# Changes to a minibinder against galactoside O-acetyltransferase

The target is a bacterial galactoside O-acetyltransferase.

Target sequence: MVLIRLLWRRFWMILLRPAFRKCGKHVLFDPADHFTFQNVELGDYVAIGKGATFLATESRIILGNKVMLGPNVTIIGGNHNTSVVGKYMYDVLEKRPCDDEDVVIEDDVWVGSNAIILKGVTIRRGAIVAAGALVTKDVPPYSIVAGVPARVIKLRFDSLETTLEHERILYPPEQRLPVDVLIESVQSVYEKG

Starting binder: DDDDDDDDDDDYLFQALLRYLRENGMSFEEYLEKFVKYYEENGDEEERKEAKEGAEIFMEMAR

Here is the predicted structure of the unmutated complex.
């Protein structure tokens, strides 16, 4: 029965919300997905599409508010130590500080289906990650990134003025991004990838 | 990836919860307390009531 199966998934989602390190209001996810629950922090109004994989054994994966992830998004917060001469990587138990780094997804971010986000990446407020992107570096605010590896391809809004209006409507003055940060996002479109 | 087919999909979610409890040194009763607290802090009035009543019923059934 499709309805009975949907109710069971909803039940388990509801039961498992407290298993996350932090979980805000109105969080949606598939309970059958793969999460390192203790190292995942979710804000308010987070929707995680089916097929998610969040792996972080010695780092945190932190999602802010009003975040949407499409299906099959992968977030990996760590690496194996590859630097030890004279040992197989399988045999190396020690980690370097750089091997595990937090992944941060700020508010008002949309991550497209099948994107992969690697350790140490911050996806800044209002950004969009195109479907299938491999994100290895920080994503500027209100930018759209795409590709393998992902690069800024355009801005979410047509102008800085529109971005400022968006910020003015949604955020009180003390919470708005500095204008020079938004100017840097505009300039990132002109960088060669 | 070596999933054990004898433990089929019906048990997957229950086994995931058991693994979480072991990794955190937490009893199921302690998890239910965390569950009720989560909804006290983050739920609306109906969700808070349902979480408390559900936890009480579930504890009675588990005895």
């Amino acid at each position: 029965m499709v309805l009975i199966r949907l109710l069971w998934r909803r039940f388990w989602m509801i039961l498992l919300r407290p298993a996350f390190r932090k979980c805000g209001k109105h969080v949606l996810f598939d309970p059958a997905d793969h999460f390192t629950f203790q190292n995942v922090e979710l804000g308010d109004y987070v929707a995680i599409g089916k097929g998610a994989t969040f792996l972080a054994t010695e780092s945190r994966i932190i999602l802010g508010n009003k975040v949407m992830l499409g299906p099959n998004v992968t977030i990996i917060g760590g690496n194996h130590n590859t630097s030890v001469v004279g040992k197989y990587m399988y045999d190396v138990l020690e980690k370097r500080p750089c091997d595990d780094e937090d992944v941060v997804i700020e508010d008002d971010v949309w991550v497209g289906s099948n994107a992969i986000i690697l350790k140490g990446v911050t996806i800044r407020r209002g950004a969009i990650v195109a479907a299938g992107a491999l994100v290895t570096k920080d994503v500027p605010p209100y930018s759209i990134v795409a590709g393998v590896p992902a690069r800024v391809i355009k801005l979410r809004f047509d102008s800085l003025e529109t971005t400022l209006e968006h910020e003015r409507i949604l955020y009180p003055p003390e919470q708005r991004l500095p204008v020079d940060v938004l100017i840097e996002s505009v300039q990132s479109v002109y960088e060669k990838g | 990836d070596d999933d054990d087919d004898d433990d089929d999909d019906d048990d997957y979610l229950f086994q995931a919860l058991l693994r979480y409890l072991r990794e955190n040194g937490m009893s199921f009763e302690e998890y239910l307390e965390k569950f009720v607290k989560y909804y006290e802090e983050n739920g609306d009035e109906e969700e808070r009531k349902e979480a408390k009543e559900g936890a009480e019923i579930f504890m009675e059934m588990a005895r």

All structures and shifts in binding described here come from computation, not from measurement.

## p.Asp9Glu and p.Gly54Tyr

With p.Asp9Glu in helix 1 and p.Gly54Tyr in helix 3, the candidate is a better predicted binder than the starting design. Neither original residue makes a lasting contact. The longer Glu9 forms a salt bridge with target Arg9, Tyr54 sets an aromatic ring against target Phe11, and binder Asp6 now meets target Arg5. Either change could account for the gain, and both are carried forward.

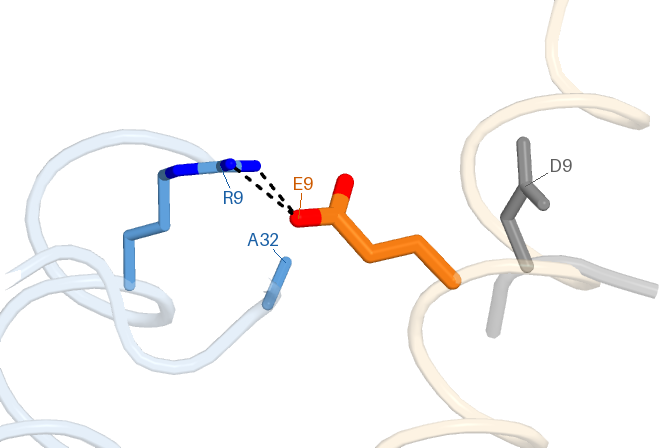
p.Asp9Glu near target Arg9 and Ala32, with the old side chain gray, the new one orange and target residues blue. The close-ups each come from a single predicted structure, whose polar contacts are dashed; the discussion ignores those that don't recur across predictions.

## p.Lys34Thr and p.Phe58Ile

Combining p.Lys34Thr in helix 2 with p.Phe58Ile in helix 3 scores below the best design so far, so neither is kept. Lys34 lies against target Pro18, which threonine hardly reaches. Phe58 covers target Phe11 and Leu15, whereas isoleucine retains only Phe11. Reduced nonpolar coverage probably outweighs the gains elsewhere, including a salt bridge from binder Glu50 to target Arg10.

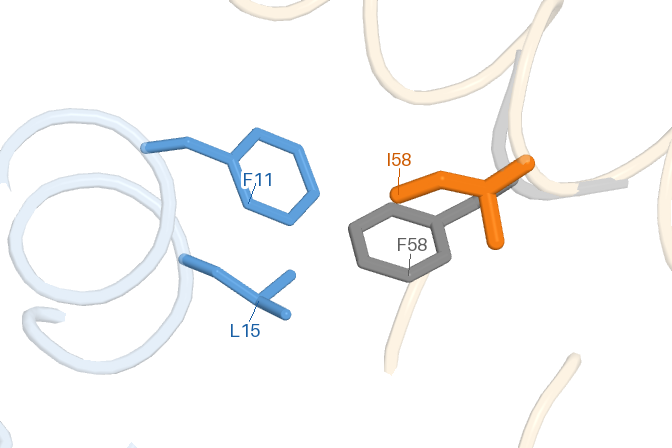
p.Phe58Ile beside target Phe11 and Leu15.

## p.Glu9Phe and p.Phe35Tyr

The predicted effect of p.Glu9Phe in helix 1 with p.Phe35Tyr in helix 2 is negative, and the pair is dropped. Phe9 rests against target Arg9 and Ala32 but cannot reproduce glutamate's salt bridge, and binder Asp6 leaves target Arg5. Tyr35 contacts target Ile14, Leu15 and Pro18 just as phenylalanine does. The visible losses lie in helix 1, although a hydroxyl on this nonpolar patch may also carry a cost.

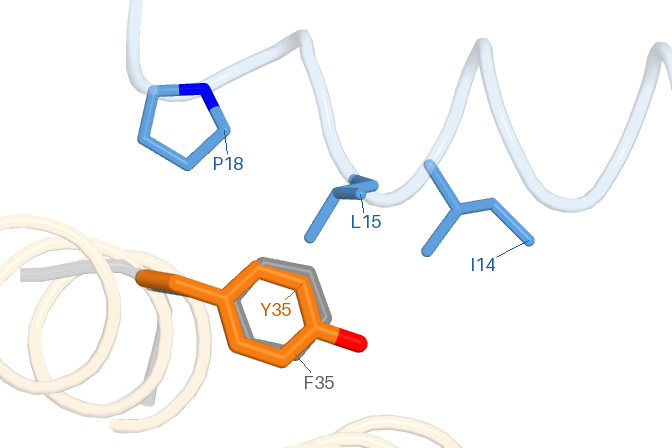
p.Phe35Tyr with target Ile14, Leu15 and Pro18.

## p.Tyr12Thr and p.Tyr38Val

The candidate carrying p.Tyr12Thr in helix 1 and p.Tyr38Val in helix 2 is predicted to bind worse and is set aside. Thr12 loses tyrosine's packing against target Ala32 and His34, along with the hydrogen bond to His34. Tyr38 spans target Arg17, Pro18 and Cys23 and hydrogen-bonds to the Gly24 backbone, while valine reaches only Pro18. These short, β-branched residues cover less surface and generally suit helices less well, which may explain the decline.

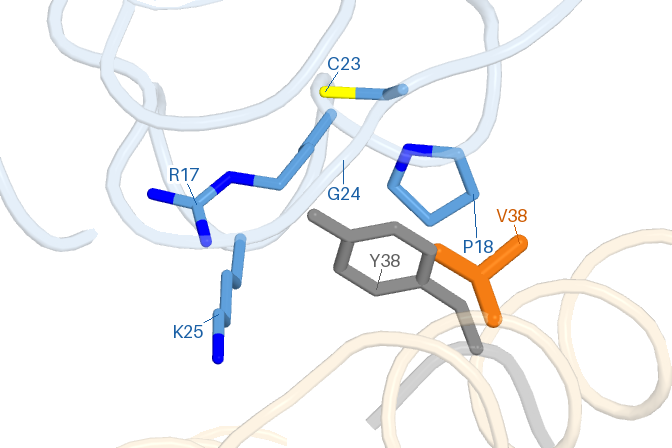
p.Tyr38Val with target Arg17, Pro18, Cys23, Gly24 and Lys25.

## p.Tyr39Asn and p.Asn42Asp

Together, the helix 2 changes p.Tyr39Asn and p.Asn42Asp are predicted to be damaging. Tyr39 lies against target Ile14 and hydrogen-bonds to its backbone and to target Arg17; the much shorter asparagine sustains none of this. Asp42 only grazes target Lys25, against which Asn42 packs, so the added charge yields no salt bridge. Neither change is retained.

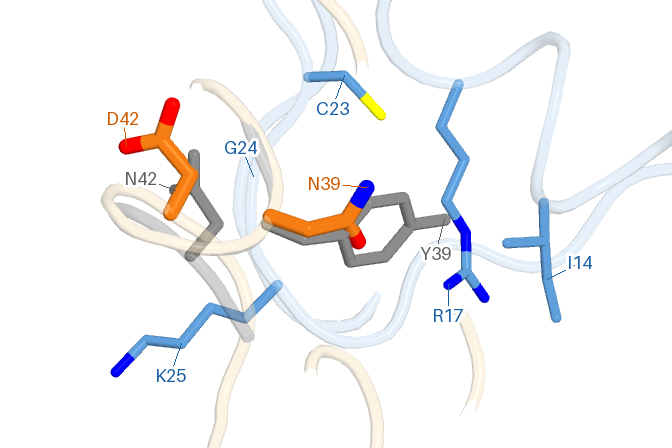
p.Tyr39Asn and p.Asn42Asp near target Ile14, Arg17 and Lys25.

## p.Glu9Phe and p.Tyr12Phe

Placing p.Glu9Phe and p.Tyr12Phe in helix 1 gives a poorer predicted binder, which is not kept. Phe9 trades the salt bridge for packing against target Trp8, Arg9, Pro31 and Ala32. Phe12 stays against target Ala32 and His34 but lacks the hydroxyl that bonds to His34, and binder Phe14 loses target Trp12. The broader packing at position 9 apparently does not offset the pair's costs.

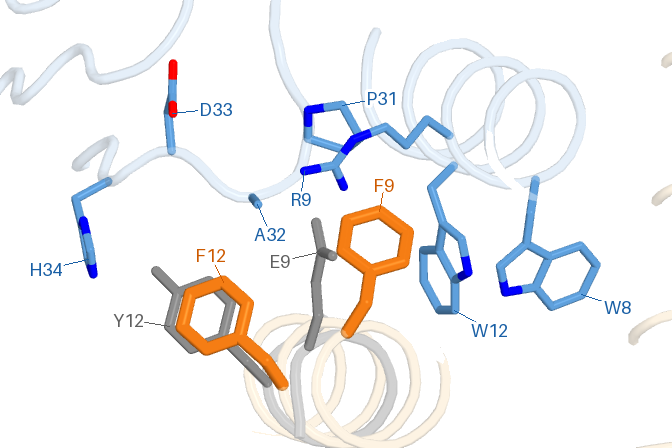
p.Glu9Phe and p.Tyr12Phe among target Trp8, Arg9, Trp12, Pro31, Ala32 and His34.

## p.Phe35Tyr and p.Tyr39Gln

A candidate with p.Phe35Tyr and p.Tyr39Gln, both in helix 2, scores below the best design so far and is discarded. Tyr35 again preserves the contacts with target Ile14, Leu15 and Pro18. Gln39 scarcely reaches target Ile14 and loses the hydrogen bonds to its backbone and to Arg17. Both changes add polarity beside a hydrophobic surface, so either may be responsible.

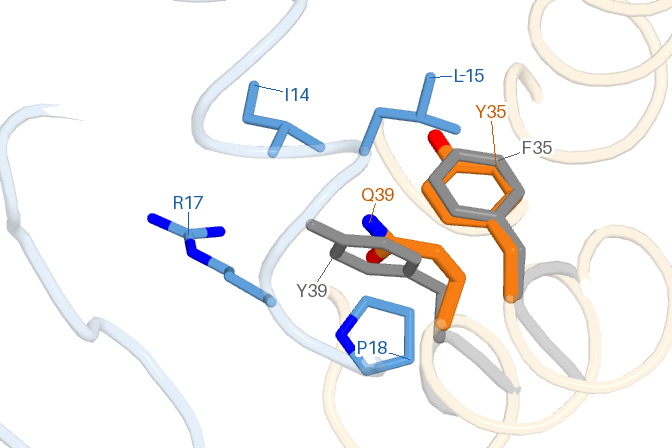
p.Phe35Tyr and p.Tyr39Gln beside target Ile14, Leu15, Arg17 and Pro18.

## p.Phe14Lys and p.Phe58Tyr

Pairing p.Phe14Lys in helix 1 with p.Phe58Tyr in helix 3 is predicted to be advantageous, and both enter the best design so far. Lys14 maintains the packing against target Trp12, as suits a long cationic side chain beside an indole ring. Tyr58 keeps phenylalanine's contacts with target Phe11 and Leu15 and adds hydrogen bonds to their backbone. Binder Asp44 and Glu47 also gain contacts with target His26 and Lys25, respectively. The new hydroxyl plausibly helps, but its share cannot be separated from the lysine's.

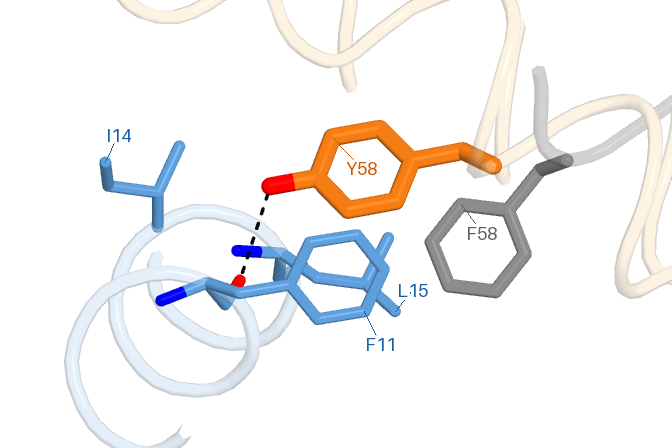
p.Phe58Tyr with target Phe11, Ile14 and Leu15.

## p.Leu17Tyr and p.Glu23Leu

With p.Leu17Tyr and p.Glu23Leu in helix 1, the candidate is predicted to bind far worse and is dropped. Tyr17 meets target Trp12 as leucine does, and Leu23 loses only glutamate's marginal contact with target Gln38. Farther away, binder Asp44 and Glu47 lose contacts with the target loop at Lys25 and His26. The bulkier ring might shift the binder, but the local contacts do not explain so large a decline.

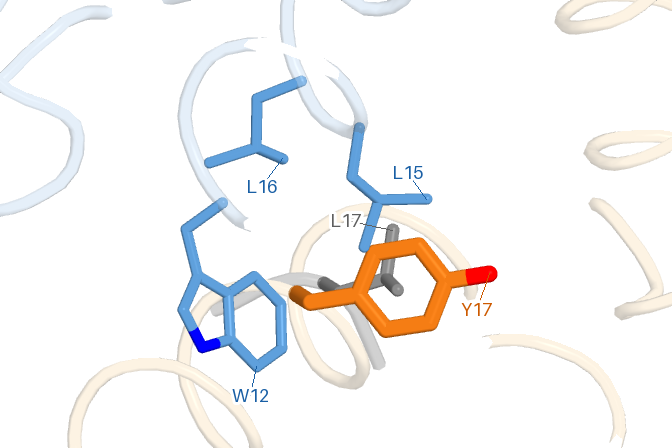
p.Leu17Tyr near target Trp12, Leu15 and Leu16.

## p.Lys34His and p.Asn42Ser

In helix 2, p.Lys34His and p.Asn42Ser are predicted to be tolerated, scoring about level with the best design so far. His34 preserves lysine's packing against target Pro18 and adds a hydrogen bond to its backbone. Asn42 now only brushes target Cys23, Gly24 and Lys25, so little seems lost when serine brushes Lys25 alone. The extra bonding brings no net benefit, and neither change is adopted.

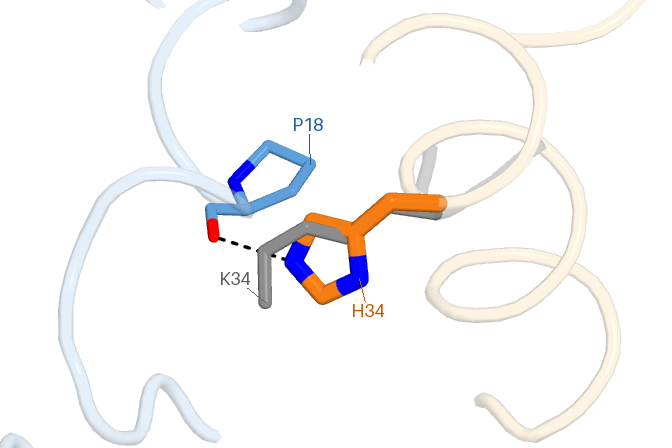
p.Lys34His beside target Pro18.

## p.Lys14Tyr and p.Lys34Met

Introducing p.Lys14Tyr in helix 1 and p.Lys34Met in helix 2 produces a much poorer predicted binder, so both lysines stay. Tyr14 has only a glancing contact with target Trp12, where lysine packs, while Met34 retains target Pro18. Binder Asp44 leaves target His26, and binder Glu47 loses its salt bridge to target Arg17. Weaker contact with Trp12 is a plausible cause, though removing positive charge at either site may also matter.

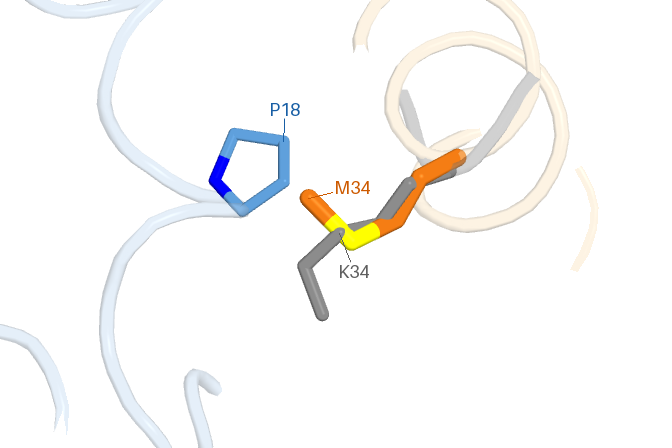
p.Lys34Met beside target Pro18.

## p.Tyr12Phe and p.Tyr39Leu

The predicted effect of p.Tyr12Phe in helix 1 with p.Tyr39Leu in helix 2 is roughly neutral, and the pair is not adopted. Phe12 keeps target Ala32 but gives up the hydrogen bond to His34. Leu39 only skims target Ile14, without tyrosine's bonds to its backbone and to Arg17. These hydrogen bonds therefore appear dispensable here. Leucine's nonpolar, helix-favoring character may suit position 39 better than asparagine or glutamine, although the accompanying changes differ.

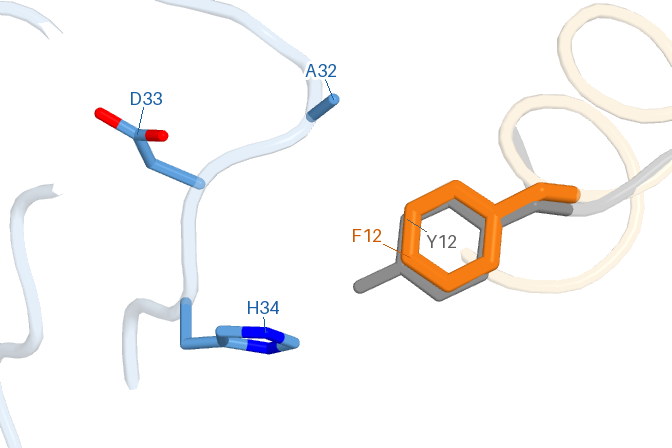
p.Tyr12Phe with target Ala32, Asp33 and His34.

## p.Leu17Trp and p.Tyr38Trp

The combination of p.Leu17Trp in helix 1 and p.Tyr38Trp in helix 2 is predicted to bind worse and is not kept. Trp17 adds target Leu15 to the existing Trp12 contact. Trp38 covers target Arg17, Pro18, Cys23 and Gly24 but loses tyrosine's bond to the Gly24 backbone. Binder Tyr12 and Asp44 also lose their packing against target Ala32 and His26, respectively, suggesting that the larger rings disturb the wider fit.

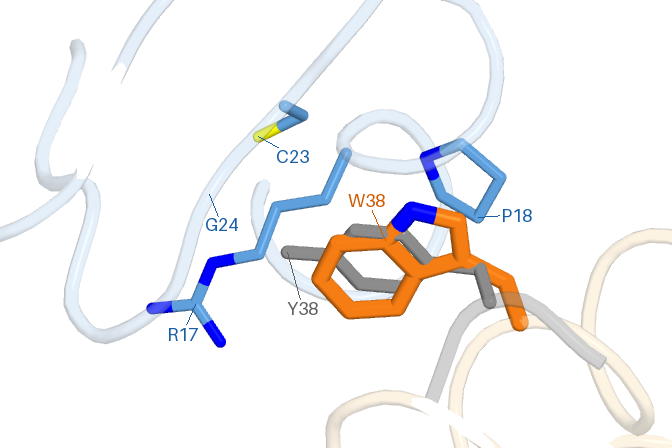
p.Tyr38Trp with target Arg17, Pro18, Cys23 and Gly24.

## p.Lys14Phe and p.Glu50Asp

Carrying p.Lys14Phe in helix 1 and p.Glu50Asp in helix 3, the candidate scores far below the best design so far and is discarded. Unlike lysine, the restored Phe14 hardly meets target Trp12. Glu50 lies against target Arg10 and Ile14 and forms a salt bridge with Arg10; aspartate, one methylene shorter, holds neither residue. Contacts with target Lys25 and His26 are lost too. Both changes may contribute, and charge alone seems insufficient to maintain position 50's contacts.

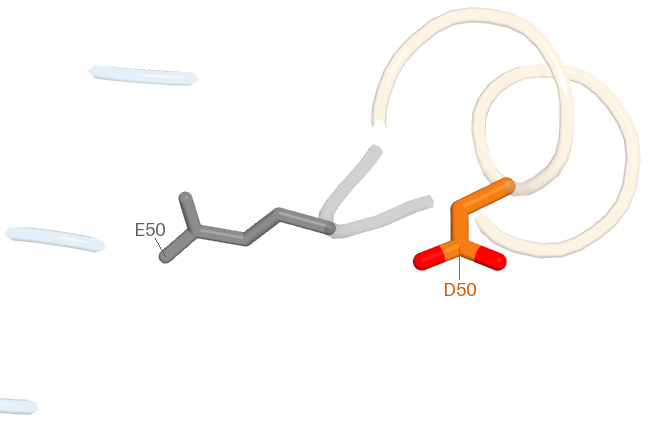
p.Glu50Asp, with the old binder overlaid on the new pose and no target residue near enough to draw.

## p.Glu9Gln and p.Asn42Asp

Together, p.Glu9Gln in helix 1 and p.Asn42Asp in helix 2 give a comparable predicted binder, leaving the best design so far in place. Gln9 loses the salt bridge to target Arg9 and merely grazes Arg5. Asp42, like asparagine, sits at the fringe of target Cys23, Gly24 and Lys25. The salt bridge thus seems inessential, and the earlier decline with p.Asn42Asp more likely reflects its partner, p.Tyr39Asn.

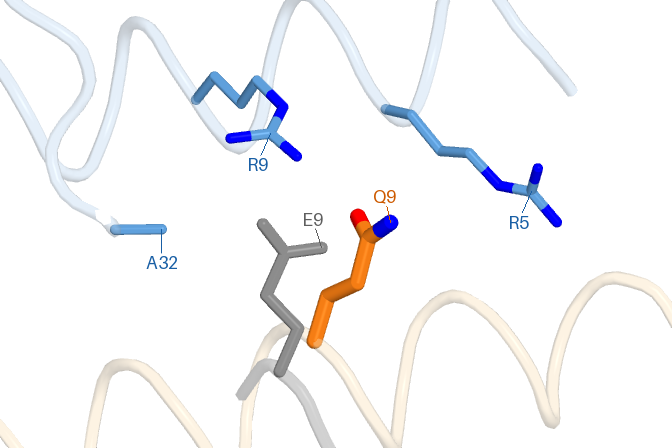
p.Glu9Gln near target Arg5, Arg9 and Ala32.

## p.Asp6Phe and p.Ala16Lys

The helix 1 changes p.Asp6Phe and p.Ala16Lys have a positive predicted effect, and both are carried forward. Phe6 exchanges aspartate's salt bridge with target Arg5 for aromatic packing against Trp8. Where Ala16 makes no lasting contact, Lys16 lies against target Phe37 and hydrogen-bonds to the backbone of Pro31, Ala32 and Asp33. A long side chain ending in an amino group suits exposed loop carbonyls, though either change could supply the gain.

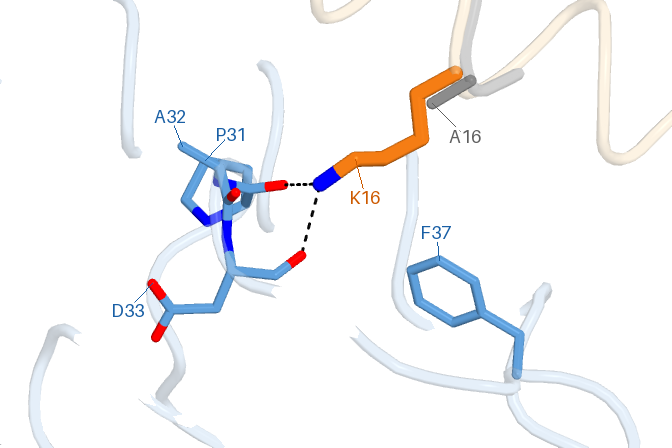
p.Ala16Lys with target Pro31, Ala32, Asp33 and Phe37.

## p.Tyr39Asp and p.Glu50Gly

Adding p.Tyr39Asp in helix 2 and p.Glu50Gly in helix 3 is predicted to be damaging, and neither is retained. Asp39 loses tyrosine's contacts with target Ile14 and Arg17. Gly50 gives up glutamate's packing against target Arg10 and Ile14 and the Arg10 salt bridge, leaving a faint contact with Leu7. Both changes withdraw cover from Ile14, and both residues favor helices poorly, which may compound the loss.

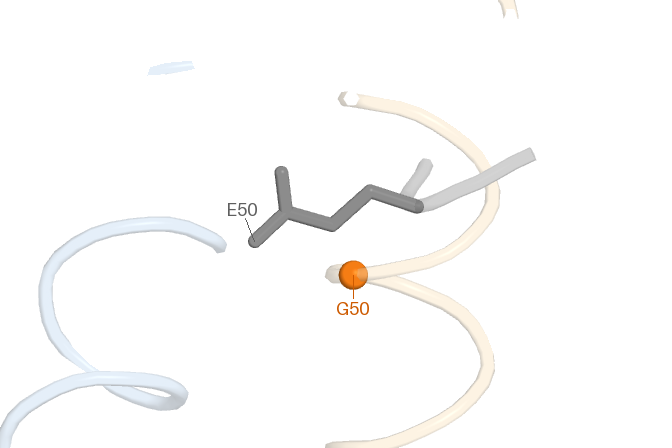
p.Glu50Gly, with the old binder overlaid on the new pose and no target residue near enough to draw.

## The resulting design

The best design overall carries p.Asp6Phe, p.Asp9Glu, p.Phe14Lys, p.Ala16Lys, p.Gly54Tyr and p.Phe58Tyr. It is predicted to bind far better than the starting design, and its interface is modelled with confidence.

Final binder: DDDDDFDDEDDYLKQKLLRYLRENGMSFEEYLEKFVKYYEENGDEEERKEAKEYAEIYMEMAR

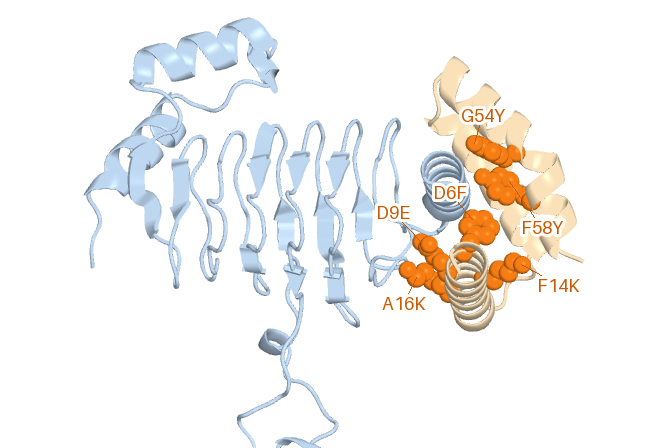
The final complex, with the target pale blue, the binder pale orange and side chains that differ from the start as orange spheres.

## What the predictions favor

The predictions favor nonpolar cover along the target helix at Trp8, Phe11, Trp12, Ile14, Leu15 and Pro18. Binder Phe6, Leu13, Leu17, Phe35, Tyr54 and Met61 supply much of it, while Tyr31, Tyr38 and Tyr58 combine packing with hydrogen bonds to the target backbone. Long charged side chains complete the interface: Lys14 against target Trp12, Lys16 at the target's Pro31–Asp33 loop, Glu47 at target Arg17 and His26, and Glu50 at target Arg10.

Because the changes come in pairs, preferences at single positions remain inferences. The binder appears to tolerate Gln9, Phe12, His34, Leu39 and serine or aspartate at 42. The predictions argue against aromatic residues at 9, 14 and 17, tyrosine at 35, tryptophan at 38, small β-branched residues at 12, 38 and 58, shorter polar residues at 39, and any of the tested shortenings of Glu50.